Side-chain changes in a minibinder against a nucleotidyl transferase domain

The target is a nucleotidyl transferase domain-containing protein from Pseudomonadota.

Target sequence: MKAMILAAGRGERMRPLTDLLPKPLLAVGGKPLIVHHIEKLKVAGVTELVINHAWLGHKLVESLGDGSALGVTIHWSAEESALETAGGIVQALPLLGSEPFLVINGDTWLDLDYRTLVSQPLGDDLAHLWLVPNPPQHPSGDFALQGGRVMDTPAFTFSGVGLYDPAAFAGLAGGARKLAPLLRDWMAQGRVGGSLLAGEWRDIGTVDRLRELDDQLQARTH

Starting binder sequence: MSEEEEFRFFARQFIIAYGKDLSEEEILEYLLKLLEKLGVENFDAFYEIIKEIAEEFLRERRQ

Predicted complex (target, then binder):
Amino acid sequence: MKAMILAAGRGERMRPLTDLLPKPLLAVGGKPLIVHHIEKLKVAGVTELVINHAWLGHKLVESLGDGSALGVTIHWSAEESALETAGGIVQALPLLGSEPFLVINGDTWLDLDYRTLVSQPLGDDLAHLWLVPNPPQHPSGDFALQGGRVMDTPAFTFSGVGLYDPAAFAGLAGGARKLAPLLRDWMAQGRVGGSLLAGEWRDIGTVDRLRELDDQLQARTH
Amino acid sequence: MSEEEEFRFFARQFIIAYGKDLSEEEILEYLLKLLEKLGVENFDAFYEIIKEIAEEFLRERRQ
């Protein structure tokens, strides 16, 4: 199984910090957000990674290299323009291959056993989504979960963690493409499974949220 | 968060992300760019903080 880490976001809400640092290199507990993901994926046996980049992408590539220092292999997908999540996946399909692949947002914090993600069977589904209770900044949520099916009705928040069949993206044109409309179409076909994420999840969308998590992790290490 | 607290937090982000590969000049350049991006007008108020952070970077690399 390969995993893709989404790392092409601009980080507008975290300016001026993100004018100088790509958001995935922002650190909590003394370690970049993206490195937390890479290490946990490695422990789960996922060592073939695809990472997209755009804003300050050369800094991201210089910092992580080919992933060998972290015990993984990184295949970089450079984006020249904003492609959105599905556009980035479509561009990366040649690197992702023909098997189901995991996608994780590089600007999140996850505290759980990633083997629980990797072991999820896809079956005949086009996608499997991990949902979370709604955080204060997104009180309405995105999708409902009923009997293991994801429904296009606001109830839970999509964590950004998903398992996908590459065939679901086959034949889609390149360029900018949002993921949510595709997910909604697949939900209407009954082909989107889902689970509640069994662990801690944080959307690191502001400097205040970054600092809060970092303070909490510093306190845990004592 | 005070200007000093914000500067220290952002500077630490640069240390963690880039610090192993930066020259002394590059460290100072980044810290000055950070002050500019934060809109700090009183550079003299941050002189000792910059010196402290740069010395911490350099100390870690001497190993």
């Amino acid at each position: 199984m390969k995993a893709m880490i989404l790392a092409a976001g601009r980080g507008e809400r975290m300016r001026p910090l993100t004018d100088l640092l790509p958001k995935p290199l922002l650190a909590v507990g003394g370690k970049p957000l993206i490195v937390h993901h890479i290490e946990k994926l490695k422990v789960a046996g996922v060592t073939e990674l695809v990472i997209n980049h755009a804003w300050l992408g050369h800094k991201l590539v210089e910092s992580l290299g080919d992933g060998s220092a972290l015990g993984v292999t990184i295949h970089w997908s450079a984006e020249e323009s904003a492609l959105e999540t599905a556009g980035g996946i479509v561009q990366a399909l040649p690197l992702l291959g023909s098997e189901p692949f995991l996608v994780i947002n590089g600007d999140t914090w996850l505290d759980l056993d990633y083997r629980t993600l990797v072991s999820q069977p896809l079956g005949d589904d086009l996608a499997h989504l991990w949902l979370v209770p709604n955080p204060p900044q997104h009180p309405s949520g995105d999708f409902a979960l009923q009997g293991g099916r994801v429904m296009d009705t606001p109830a839970f928040t999509f964590s950004g963690v998903g398992l996908y069949d590459p065939a679901a993206f086959a034949g889609l044109a390149g360029g900018a493409r949002k993921l949510a409309p595709l997910l909604r179409d697949w939900m209407a076909q009954g082909r989107v499974g889902g689970s509640l994420l069994a662990g801690e999840w944080r959307d690191i969308g502001t400097v205040d949220r970054l600092r809060e998590l970092d303070d909490q992790l510093q306190a845990r290490t004592h | 968060m005070s200007e000093e607290e914000e500067f220290r937090f952002f500077a630490r982000q640069f240390i963690i992300a880039y610090g192993k590969d930066l020259s002394e000049e590059e460290i100072l350049e980044y810290l000055l760019k950070l002050l500019e991006k934060l809109g700090v007008e009183n550079f003299d108020a941050f002189y000792e903080i910059i010196k402290e952070i740069a010395e911490e970077f350099l100390r870690e690399r001497r190993q």

All structures and effects on binding described here are computed by a model, not measured.

The starting binder is the first template, the best design so far on which changes are made. With R12S+Y18N+K33D+K37L, predicted affinity decreases. The changes remove binder R12's salt bridge to target D214 and binder Y18's hydrogen bond to the backbone of target L20. The model cannot place the new binder reliably, so what replaces those contacts is unknown.

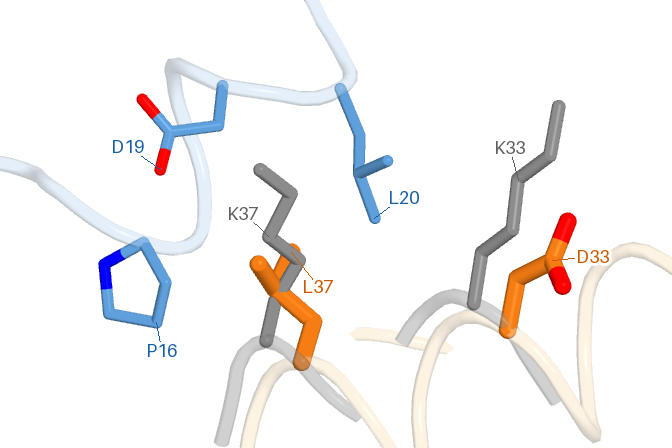
K37L and K33D near target P16, D19 and L20, with old side chains in gray, new ones in orange and target residues in blue. In every panel, a dashed line is a polar contact in that particular model; the text goes by what most predictions agree on, which may be fewer bonds.

F9V+F10H+Q13I+K37E ranks far lower and has no dependable bound structure. In the template, binder F9 lies against target V207, L210 and R211, while binder F10 covers target P16, L17 and V207. Shrinking one ring to valine and making the other polar probably sacrifices hydrophobic packing, though the other two changes may contribute.

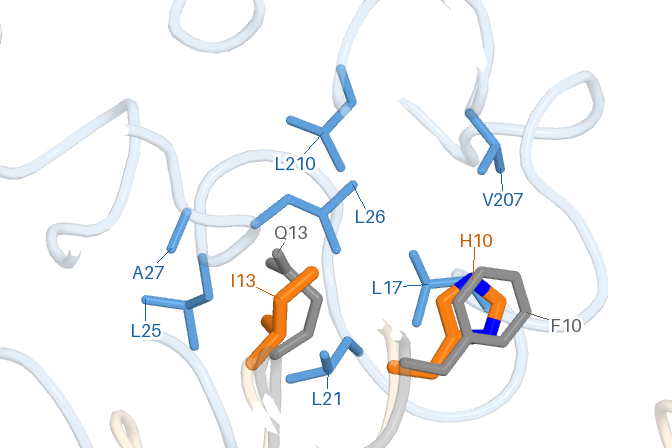
Q13I and F10H laid onto the template's pose, near target L17, L26, A27 and V207.

F10T+R12S+I15L+Y18Q leaves predicted binding about the same, and the template stays. Binder T10 keeps only target L17, the salt bridge goes, and binder Q18 just grazes target S63. Perhaps in compensation, binder A17 gains contact with target L21 and a backbone hydrogen bond to S63. In this combination, binder F10, R12 and Y18 are all replaceable.

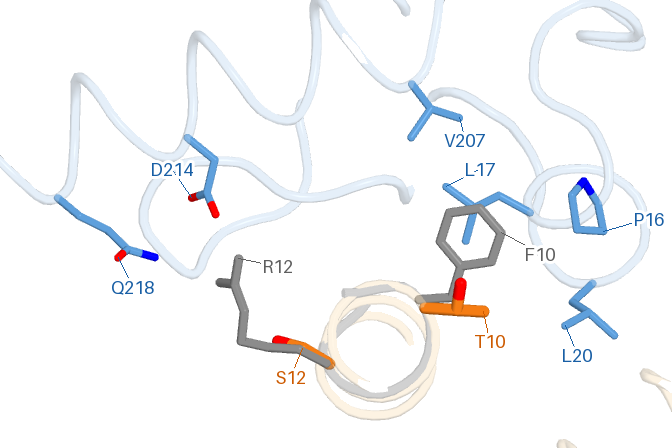
F10T and R12S with target P16, L17, V207 and D214.

Q13F+Y18M is expected to be a much weaker binder, and its position on the target is uncertain. Binder Q13 normally rests on target L17, L26 and A27 and hydrogen bonds to the A27 backbone. Phenylalanine is bulkier and cannot make that bond, and methionine lacks the hydroxyl of binder Y18, so two polar anchors are probably lost together.

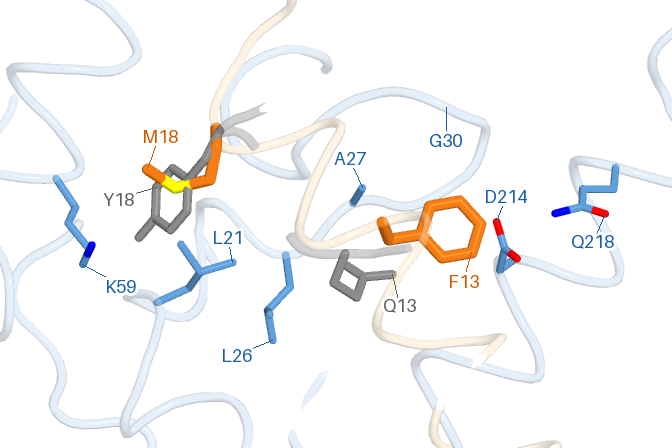
Q13F and Y18M with target L21, L26, A27 and K59.

With F9H+Y18F+Y30N, the modelled interface deteriorates sharply, leaving no trustworthy contacts. Binder Y18 and Y30 had hydrogen bonded to the target's L20 backbone and K59, respectively. Losing those bonds could matter, as could putting a polar histidine against target V207 and L210.

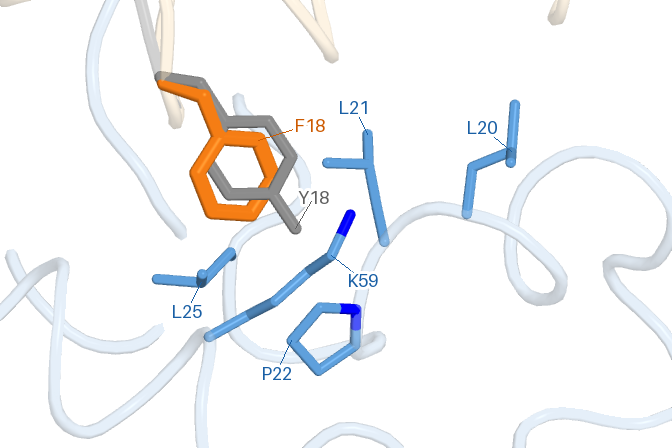
Y18F beside target L20, L21 and K59.

A11S+L34I+K51E ranks higher and becomes the template. Binder positions 11 and 51 make no lasting target contact, and I34 only brushes target L20, as the leucine did. Binder R12 even loses its salt bridge to target D214. The contacts do not explain this gain.

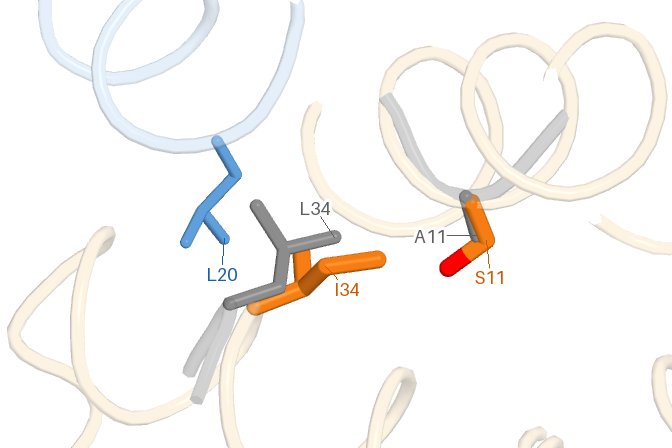
L34I and A11S with target L20.

Predicted binding is far weaker for F14K+A17Q+L38P, which the model cannot dock with confidence. In the template, binder A17 sits against target L25, and binder F14 and L38 lightly touch target L21 and P16. Glutamine may crowd the alanine's site, lysine brings charge toward a leucine, and proline may disrupt the binder's second helix.

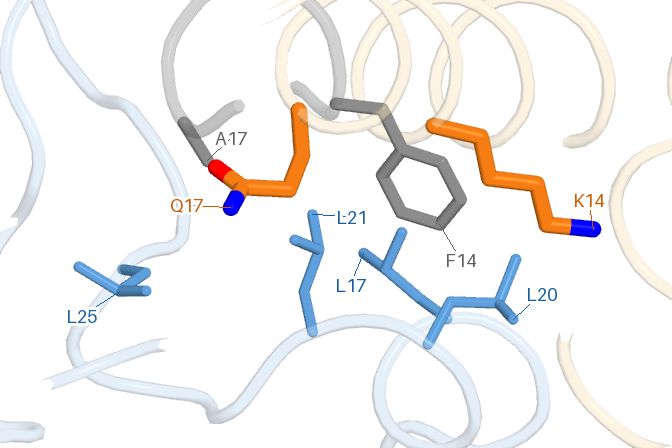
A17Q and F14K among target L17, L20, L21 and L25.

For M1Y+Q13I+F14Y+Y30D, predicted affinity decreases. Binder Y1 still meets target R211, binder I13 lies on target L17, L26 and A27, and binder Y14 reaches target L20 and L21. However, hydrogen bonds to target K59 and the backbones of A27 and L20 disappear, while binder Y18 finds one to target E62. The added contacts apparently do not make up for the lost ones.

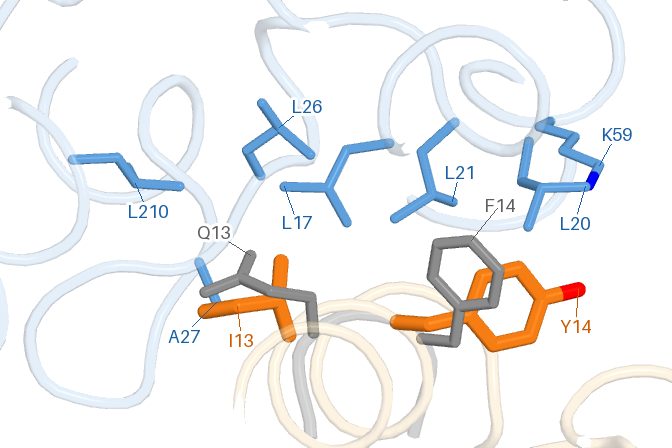
Q13I and F14Y with target L17, L20, L21, L26 and A27.

The design F9Y+F14E+A17T+Y18I ranks much lower, with no clear binding mode. It puts a hydroxyl on the ring facing target V207 and L210, a charge near target L21, and a branched side chain where binder A17 meets target L25. Any of these could suit a nonpolar surface poorly, so isoleucine at binder position 18 cannot be judged separately.

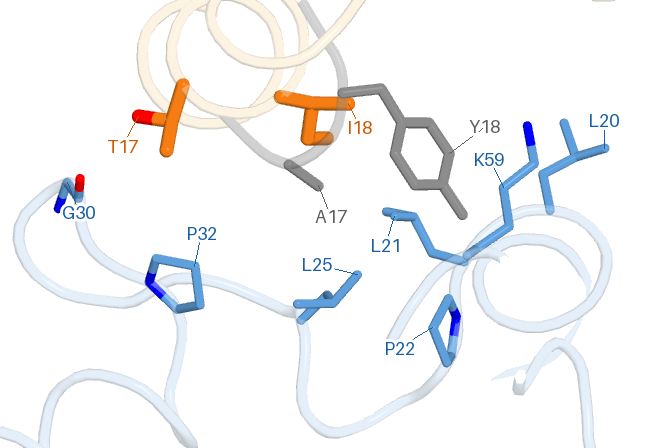
Y18I and A17T laid onto the template's pose, near target L20, L21, L25 and K59.

E5K+Y18Q+Y30I gives far weaker predicted binding and an unresolved placement. The hydrogen bonding tyrosines at binder positions 18 and 30 are both gone, and binder K5 may be repelled by target R211, which the glutamate skimmed. Y18Q was tolerated earlier, suggesting that the accompanying changes matter.

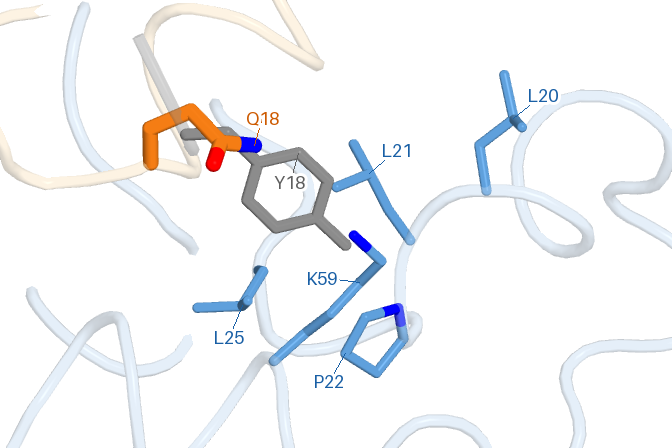
Y18Q beside target L20, L21 and K59.

With D21N+K37L+E48D+E56D, the modelled interface improves, and this is the new template. Of the four binder positions, only 37 touches the target. Its lysine lay on target D19 and L20, whereas leucine lies on P16 and L20, a plausible nonpolar match. Still, K37L is not isolated here and was also in the lower-ranking first design. Binder Y30 loses its hydrogen bond to target K59, so that bond looks dispensable.

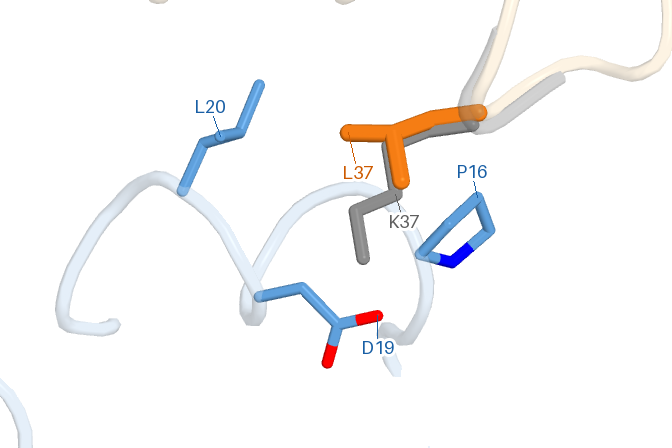
K37L with target P16, D19 and L20.

Predicted affinity decreases steeply with M1W+Q13F+A17Y+L37W. All four changes install large aromatic rings, and no reliable complex emerges. Crowding is a reasonable guess, especially where the small binder A17 meets target L25, and Q13F again removes the hydrogen bond to target A27.

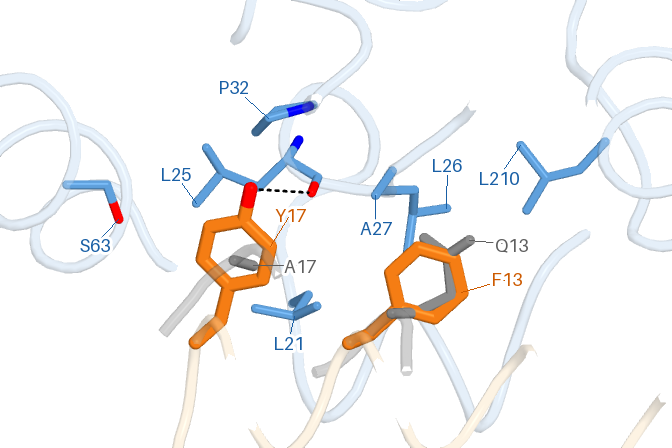
Q13F and A17Y with target L21, L25, L26 and A27.

E5R+F10I+I16M+L37R is expected to be a far weaker binder, and its contacts cannot be assigned. In the template, binder I16 fits against target A27, G30 and P32, where flexible methionine may sit less snugly. The design also takes an aromatic ring off target P16 and L17 and places arginines near target R211 and L20, so the cause is open.

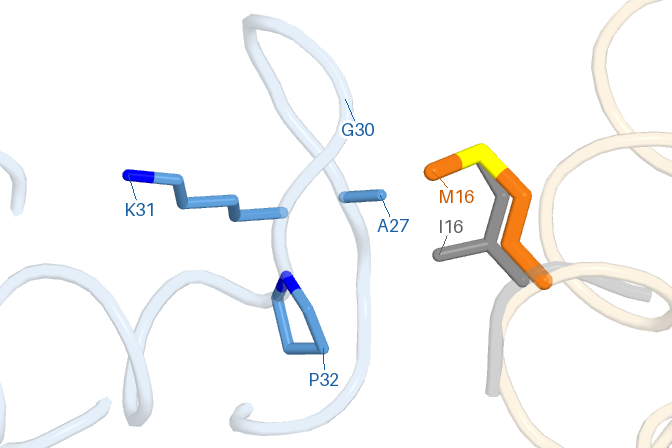
I16M against target A27, G30, K31 and P32.

For I15L+Y18L, predicted binding is stronger, and both changes enter the template. Binder position 15 stays off the target. Binder L18 gives up the tyrosine's hydrogen bond and contact with target L20, keeps target L21 and K59, and adds E62 and S63. Nearby, binder F14 now lies on target L20, and binder A17 gains target L21 and a backbone hydrogen bond to S63. That bond also appeared in the tolerated Y18Q design, suggesting that a smaller residue here can let the helix settle closer.

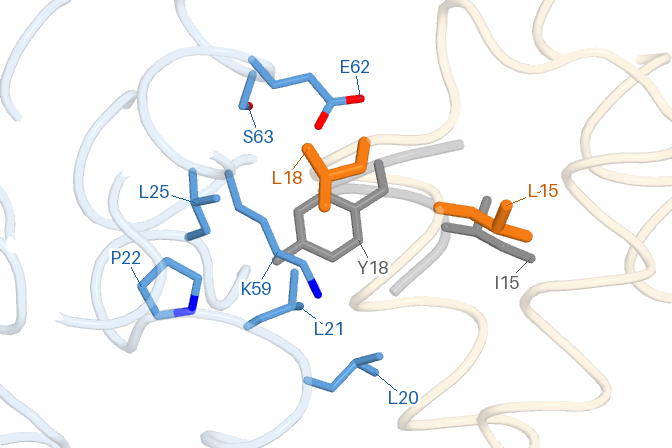
Y18L and I15L with target L21, K59, E62 and S63.

The modelled interface deteriorates greatly with I16T+D44E. Binder I16 spanned target A27, G30, K31 and P32, but threonine reaches only A27, and binder L18 loses target E62. Since binder position 44 has no stable target contact, the likelier cause is that the smaller, more polar threonine leaves this target loop uncovered.

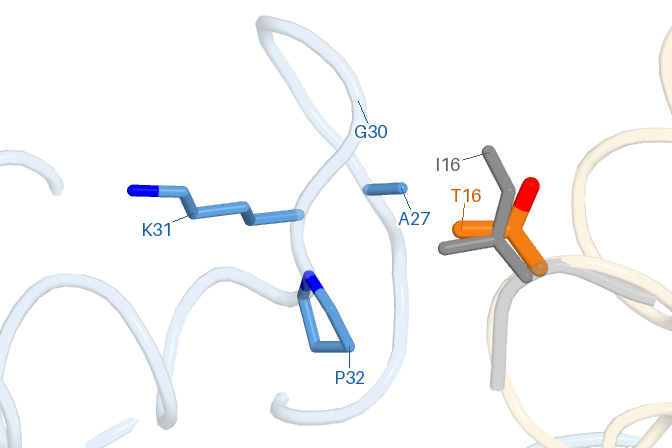
I16T against target A27, G30, K31 and P32.

M1Y+F9Q+F10Y+L18D ranks far lower, and the model finds no convincing fit. Binder L18 had been against target L21 and E62, where aspartate would face both a greasy side chain and a like charge. More polar residues at binder positions 9 and 10 may also suit target V207 and L17 poorly.

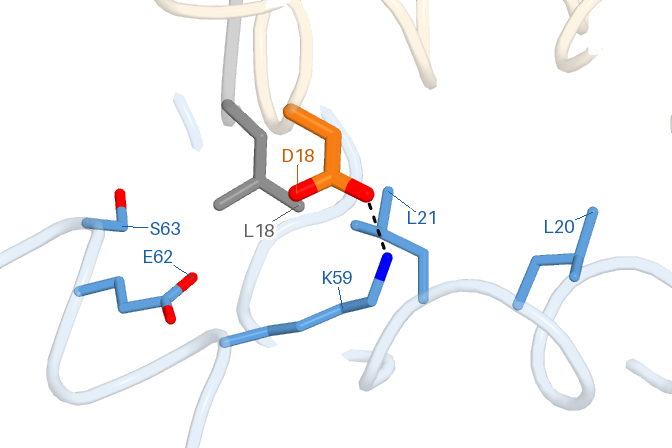
L18D with target L21, K59, E62 and S63.

With S2T+R12K+Y30A+K33D, predicted affinity increases, making this the template. Binder K12 just grazes target Q218, and the other three positions make no lasting contact before or after. Elsewhere, binder F10 picks up target L20 while binder F9 lets go of target L210. These small shifts offer no clear explanation.

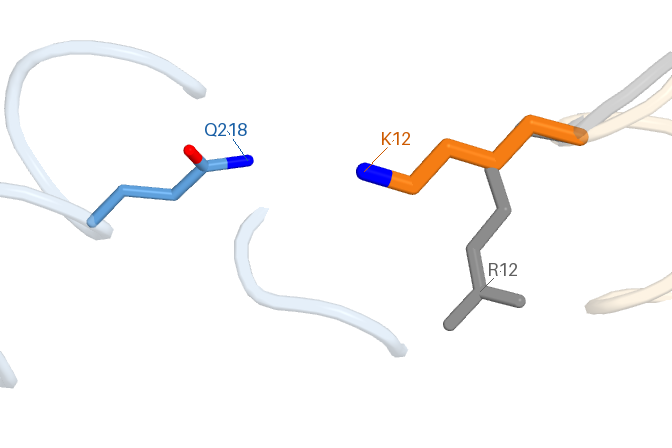
R12K near target Q218.

I49L+I50V ranks about level with the template and is not kept. Both residues lie in the binder's third helix and hold no target contact in either form, which fits the neutral result of these conservative swaps.

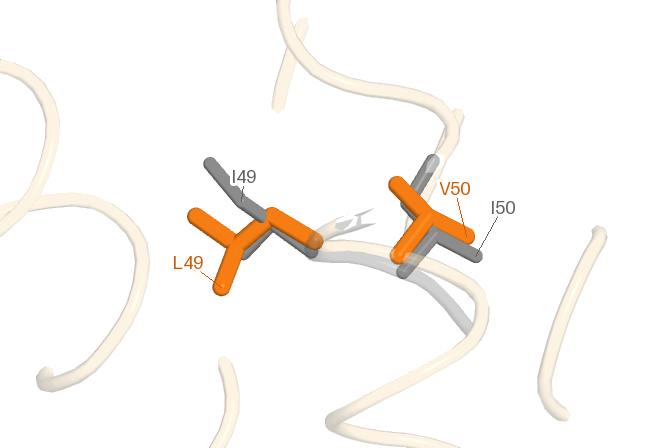
I49L and I50V, with no target residue close enough to draw.

The best design overall combines A11S+L34I+K51E, D21N+K37L+E48D+E56D, I15L+Y18L and S2T+R12K+Y30A+K33D. It ranks far higher than the start, and its interface is modelled with confidence.

Final binder sequence: MTEEEEFRFFSKQFLIALGKNLSEEEILEALLDILELLGVENFDAFYDIIEEIAEDFLRERRQ

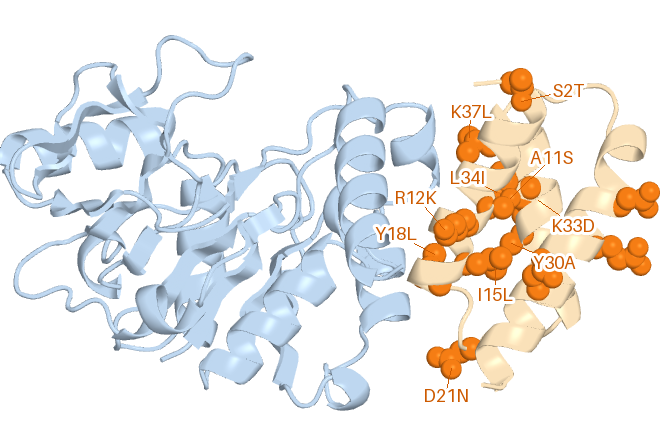
The whole final complex, with the target in pale blue, the binder in pale orange and side chains that differ from the start as orange spheres.

The predictions favor a largely hydrophobic face on the binder's first helix. Binder F9 covers target L17, V207 and R211, and binder F10 covers target P16, L17 and L20. Every design replacing F9 ranks far lower, always alongside other changes, whereas threonine is tolerated once at position 10. Binder Q13 supplies a hydrogen bond to the backbone of target A27, and binder I16 provides branched, nonpolar bulk against target A27, G30, K31 and P32.

Further along, the favored binder residues are a small alanine at 17, close to target L21, L25 and S63, and leucine at 18, though a hydrophobic residue at 18 is no guarantee. Binder F14, I34 and L37 gather around target L20, and binder M1 rests on target R211. The starting salt bridge to target D214 and both tyrosine hydrogen bonds can be spared. With the caution that all changes came in groups, the predictions argue against aromatic bulk at binder position 13, larger residues at 17, a small polar residue at 16, and new charges at 14 or 18.